Editing a minibinder against an HxlR-type protein

The target is an HTH hxlR-type domain-containing protein from Bacillota.

Target sequence: MYLNEFDATMKLIQGKWKIMILYELYESKTVRFNELQKYIEKISHKTLTNQLRELEQDQLIQRKIFKEVPPHVEYSLTESGQSMIPVLDVICNWGLEHISHDKIQRLLCNEE

Starting binder: MSEEDLKEIKRLKKEIKKLKAKYKKVRKYMMKLLKEVDAVPKKGGNSKKARKEIRALMKPRKAANKIRRKLKRQLKKAQRELEKVLQ

A model of the two together, with the target as the first chain:
């Protein structure tokens, strides 16, 4: 149960990592676990596993197994996850217009 | 490794190098514009004049970001193709 529509939406993307994951999946269309871990740099394997599980449970990403030798797993945005990106871009651009770049450690929607 | 494979590897490596150079140039341009946005005086909570100036800088930055995203996707695709041929 959520207080309102903003509470529901923000809980889908809260924390340090989920927005970073969503943006990388949008920009690269599909990525492997190790590619995401390298992109984020300071995320542990356990944390990334948990974040991906939550995003999949919330139907923002999908997991696909490729049966080659060796087999591997890739992640991509669902249609719902893709539709979130324009929303995040509005928030990001608002931030760049109103918050000094000096106060921001890493730019996501416009960098990397 | 076939002659066709060697030609494809050479083509892909050249393409990747080109894409990386273009990506770097676009990123540099975007950062320059962001530094200019940060330099706009913001006393008084982003006056109407300051917002207009920031908008004028952000517009080309947003356009450049679309190009950057396209280049990143092209680069990723080329790198995956090269990986496949080298397998």
């Amino acid at each position: 149960m959520y207080l309102n529509e903003f509470d529901a939406t923000m809980k889908l993307i809260q924390g340090k990592w989920k927005i970073m994951i969503l943006y990388e999946l949008y920009e690269s269309k599909t990525v492997r676990f190790n590619e995401l871990q390298k992109y984020i740099e300071k995320i542990s394997h356990k944390t990334l596993t948990n974040q991906l599980r939550e995003l999949e449970q919330d139907q923002l990403i999908q997991r696909k197994i490729f049966k080659e030798v060796p087999p591997h797993v890739e992640y991509s945005l669902t249609e719902s996850g893709q539709s979130m990106i324009p929303v995040l871009d509005v928030i990001c651009n608002w931030g760049l217009e109103h918050i000094s770049h000096d106060k921001i450690q890493r730019l996501l929607c416009n960098e990397e | 490794m076939s002659e066709e494979d060697l030609k494809e590897i050479k083509r892909l490596k050249k393409e990747i190098k080109k894409l990386k150079a273009k990506y770097k140039k676009v990123r540099k341009y975007m950062m320059k514009l962001l530094k200019e946005v940060d330099a706009v005086p913001k006393k008084g909570g982003n006056s109407k004049k300051a917002r207009k100036e920031i908008r004028a800088l952000m517009k080309p930055r947003k356009a450049a970001n679309k190009i950057r995203r396209k280049l990143k996707r092209q680069l990723k695709k080329a790198q995956r193709e090269l990986e496949k041929v080298l397998q």

Nothing here was measured; every structure and every effect on binding is a model's prediction.

Binder R68 forms a salt bridge with target E27 and touches N110 and E111, while binder R73 hydrogen-bonds to the backbone of target Y26 and E27. Do R68V and R73K cost us any binding? Yes, predicted binding falls sharply. The model cannot place this variant reliably. Valine cannot form the salt bridge and lysine offers fewer hydrogen bonds, so either edit could be responsible.

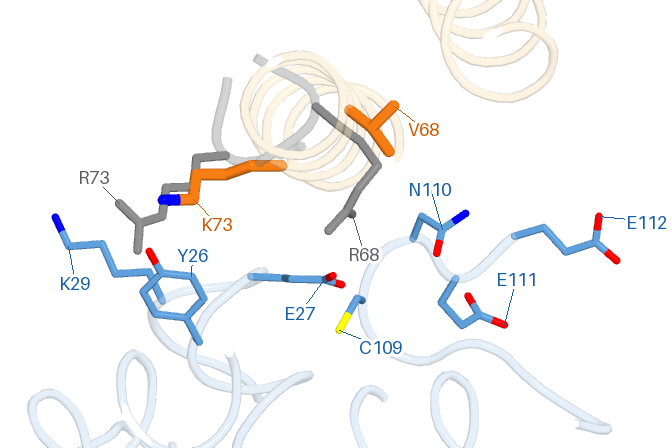
R68V and R73K near target Y26, E27 and N110, with old side chains gray, new ones orange and target residues blue. Dashes in these pictures mark polar contacts in a single prediction; a bond that most other predictions lack is treated as absent in the text.

Late in the binder's second helix, R80 pairs with target E35 and E74, and E83 with target R32. Do R80F and E83Y hurt binding? Yes, they are predicted to hurt it. No dependable pose emerges, perhaps because aromatic rings cannot replace those charge pairs.

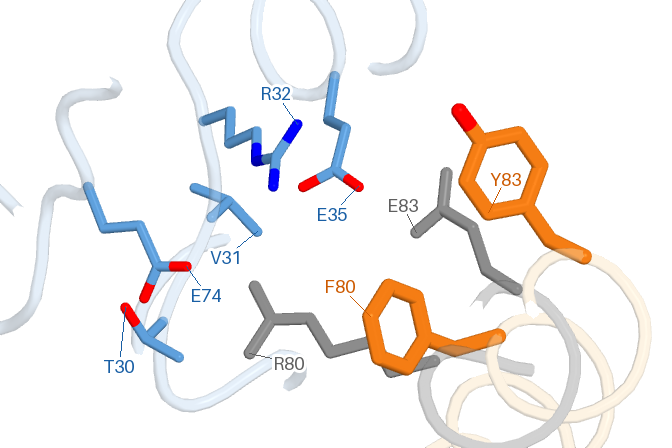
R80F and E83Y near target R32, E35 and E74.

Binder V37, in the first helix, grazes target L96, while K72, in the second, pairs with target E24 and E27. Do V37M and K72L bring stronger binding than the running best? No, modelled binding weakens greatly. The pose is uncertain; lost charge pairing and crowding by methionine are both plausible causes.

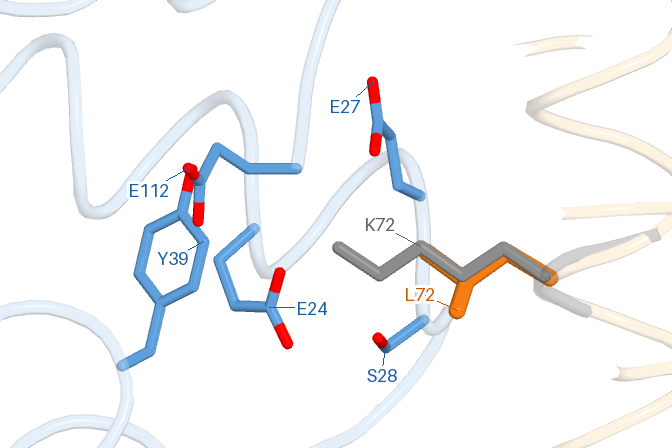
K72L near target E24 and E27, with the variant laid onto the earlier pose.

Binder R73 lies against target K29 besides making its backbone bonds. If we swap in R73H alone, does the binder hold on any differently? Not really; the prediction is much as before. Histidine keeps the K29 contact but loses the backbone bonds, and gains elsewhere may compensate. The starting design remains the running best.

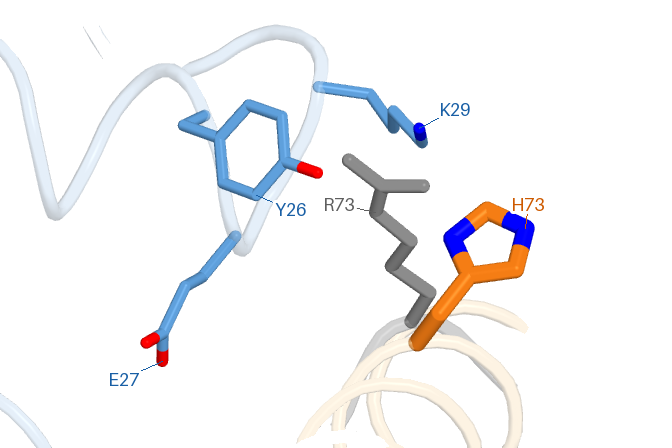
R73H beside target Y26, E27 and K29.

Binder R68 and R69 both pair with target E27, and R69 also reaches target Y26, D89 and the C109 backbone. How would you describe the impact of R68T and R69N? Strongly negative, the model predicts. It finds no convincing pose, probably because short, neutral side chains cannot sustain this charged network.

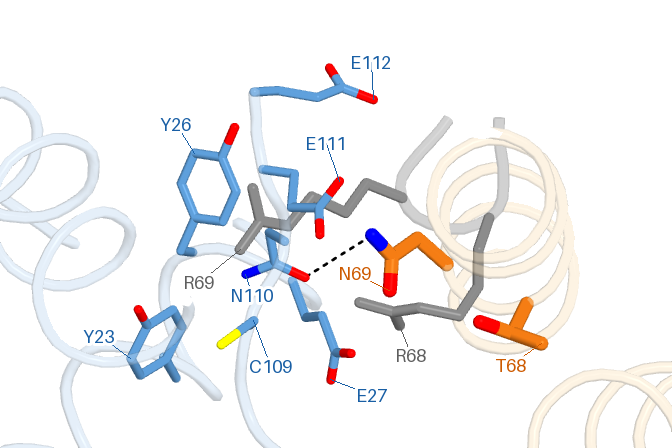
R68T and R69N near target Y26, E27 and C109.

N46, in the binder's loop, brushes target E97 and H98, and R61, in its second helix, rests on target N110. Is complex formation favoured or disfavoured by N46D and R61E? Neither, by prediction, so both are dropped. D46 makes no lasting contact, while E61 hydrogen-bonds to target N110, whose neutral amide may accept partners of either charge.

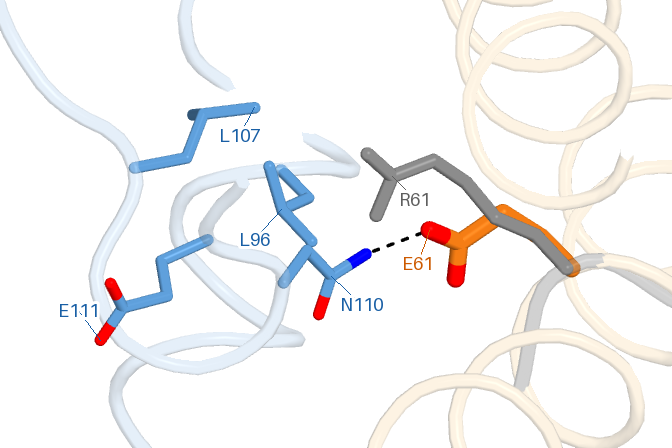
R61E near target L96, L107 and N110.

In the binder's second helix, K76 touches target S28 and pairs with target E35, while K77 has no steady partner. Do K76V and K77D cost us anything? No, predicted binding improves, and this becomes the running best. V76 keeps the S28 contact and D77 forms a salt bridge with target K29. Reversing the charge near that lysine plausibly helps, though neither edit is tested alone.

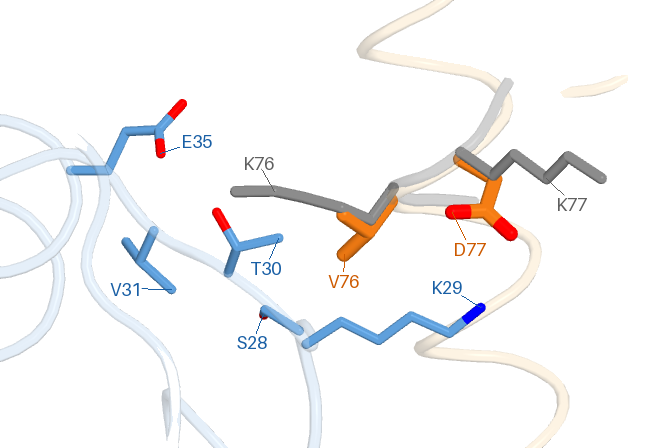
K76V and K77D near target S28, K29 and E35.

Binder R73 now bonds only to the backbone of target Y26. Does R73H hurt binding in this setting? No, it is predicted to help, and it is kept. Histidine retains that bond and nestles against target Y26 and K29. Since the same edit was neutral earlier, its new neighbours V76 and D77 may help the compact ring fit.

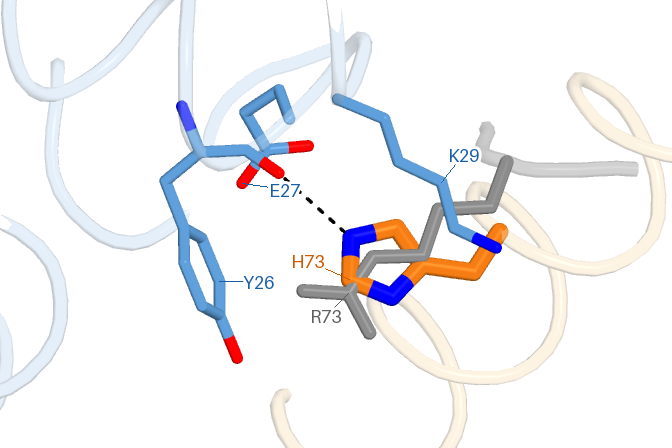
R73H beside target Y26, E27 and K29.

In the binder's first helix, Y23 bonds to the backbone of target E111, and M31 skims target H101 and L107. Do Y23M and M31Q strengthen binding? No; computed binding roughly matches the running best, which stays. M23 loses steady contact and Q31 only grazes target E112, suggesting that the old contacts matter little.

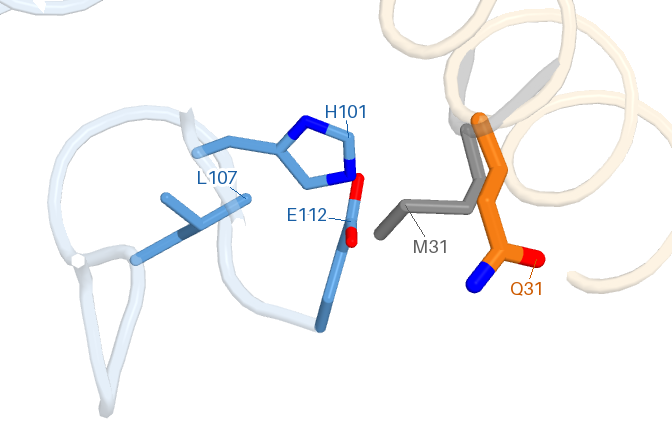
M31Q near target H101, L107 and E112.

Binder R61 hydrogen-bonds to target N110, while its neighbour K62 touches target N93 and pairs with E97. With R61K and K62N swapped in, does the binder hold on differently? Yes, it is expected to hold better, and both edits carry forward. Both new residues hydrogen-bond to target N93, and K61 still bonds to N110. Satisfying these amides may outweigh the lost salt bridge.

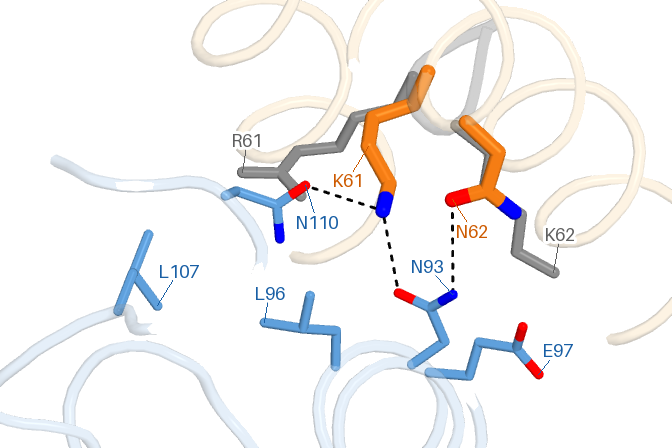
R61K and K62N near target N93, E97 and N110.

Binder R80 pairs with target E74. What is the impact of R80K? Most likely negligible, according to the model, so arginine stays. Lysine hydrogen-bonds to target T30 instead, apparently an even trade that preserves the positive charge.

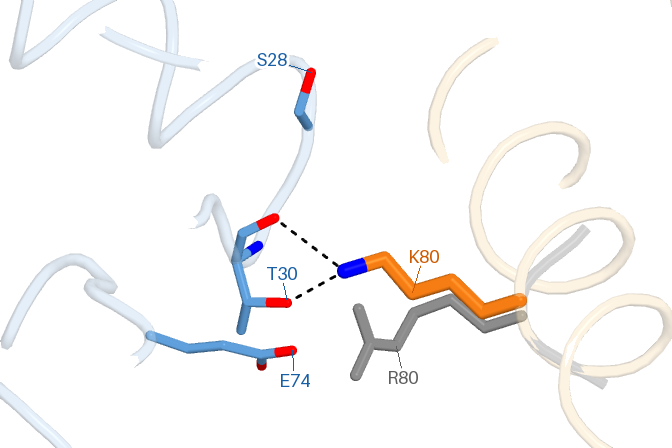
R80K near target T30 and E74.

Binder K72 leans on target E27, and H73 on target Y26 and K29. Do K72N and H73Y favour or disfavour complex formation? They disfavour it in the prediction. N72 hydrogen-bonds to target E27, while Y73 keeps the backbone bond to target Y26 but no longer packs against that residue. A poorer ring fit or the loss of positive charge near E27 could be the cause.

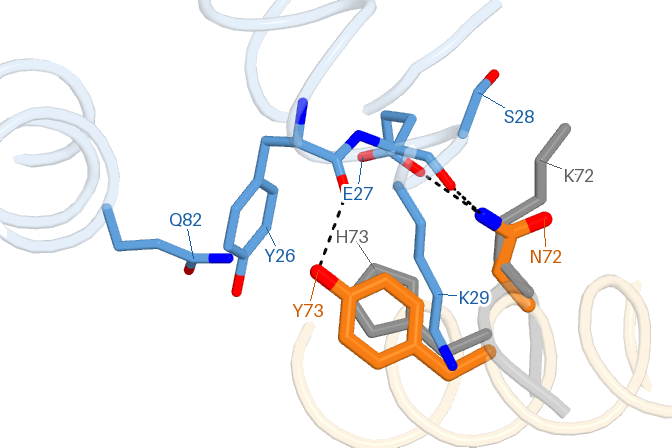
K72N and H73Y near target Y26, E27 and K29.

Binder H73 bonds to the backbone of target Y26 and touches both Y26 and K29. Does going back with H73R cost any binding? Yes, predicted binding drops, so histidine stays. Arginine still bonds to and touches target Y26 but leaves K29, where its positive charge may be unwelcome.

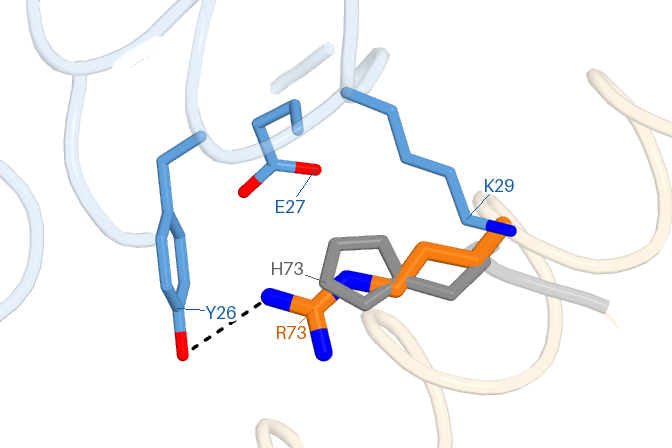
H73R beside target Y26, E27 and K29.

Binder Y23 now only brushes target E111, and E53, in the binder's second helix, has no stable partner. Do Y23I and E53K hurt? No, modelled binding is essentially unchanged, and neither is adopted. Neither new side chain engages the target, which probably explains the tolerance.

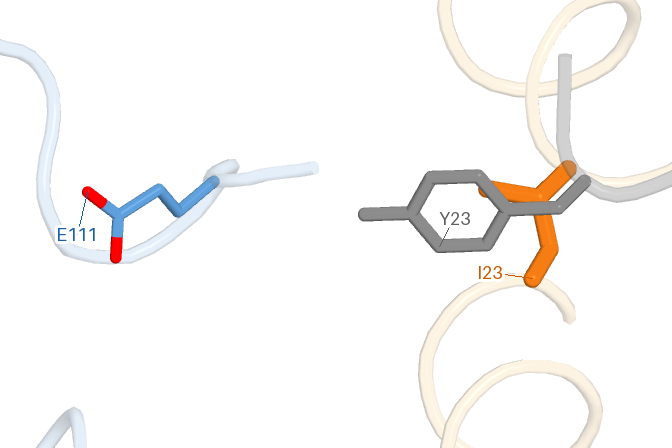
Y23I near target E111.

Binder M31 sits against target L107. Does M31L bring stronger binding? No; the prediction is about level with the running best, which stands. Leucine makes only glancing contact with target L107 and N110, again suggesting that packing here contributes little.

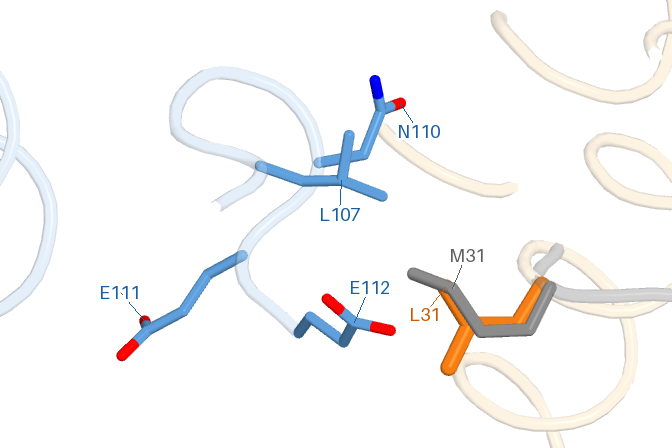
M31L near target L107 and N110.

Binder M31 still touches target L107, while P41, late in the binder's first helix, makes no steady contact. If we swap in M31Q and P41L, does the hold change? Yes, the binder is predicted to hold on better, and both edits are kept. Q31 has no lasting partner, but L41 settles against target E97 and H98. Binder D38, K42 and R51 also gain polar contacts with target S100, D102 and the E97 backbone, respectively. Leucine adds surface and suits a helix better than proline, a plausible explanation, although P41L is never tested alone.

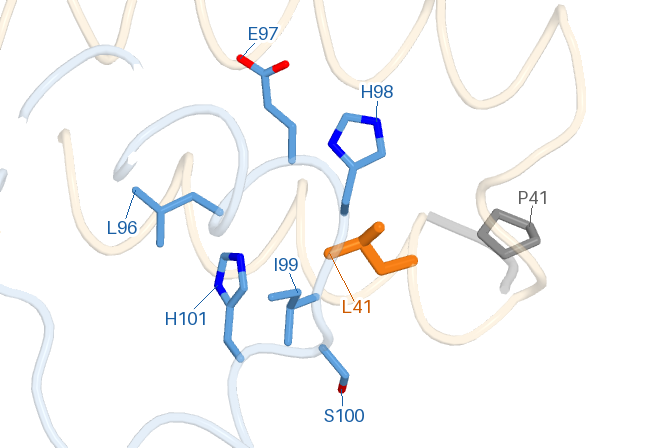
P41L near target E97 and H98, with the earlier binder laid onto the variant's pose.

This variant is the best overall, carrying M31Q, P41L, R61K, K62N, R73H, K76V and D77 from K77D. Its interface is modelled with confidence, and its predicted binding is far better than that of the starting design.

Final binder: MSEEDLKEIKRLKKEIKKLKAKYKKVRKYMQKLLKEVDAVLKKGGNSKKARKEIRALMKPKNAANKIRRKLKHQLVDAQRELEKVLQ

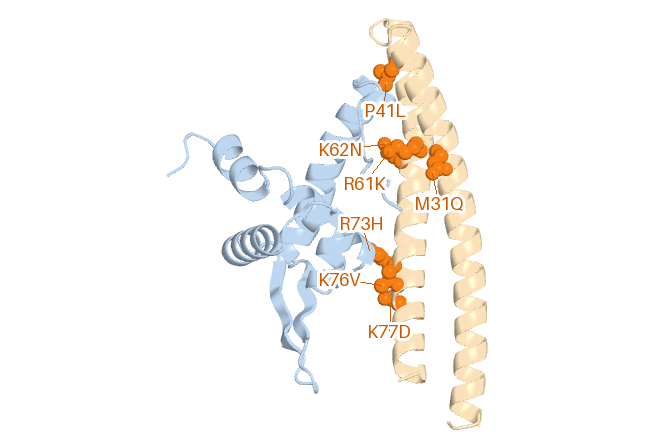
The final complex, with the target pale blue, the binder pale orange and side chains that differ from the start as orange spheres.

For this target, the predictions favour long, positive side chains at binder positions 68, 69 and 72 around target E27, with R69 also reaching target D89, and either arginine or lysine at 80. Beside target Y26, S28 and K29, they favour histidine at 73 in company with valine at 76 and aspartate at 77. Lysine at 61 and asparagine at 62 together suit the target's N93 and N110 amides, and leucine at 41 appears to extend the interface over target E97 and H98.

Binder positions 23, 31, 46 and 53 look tolerant of the edits tried. The predictions argue against restoring arginine at 73 once its neighbours have changed. They also disfavour neutral replacements at 68, 69 and 72 and aromatics at 80 and 83, though that evidence comes entirely from paired edits.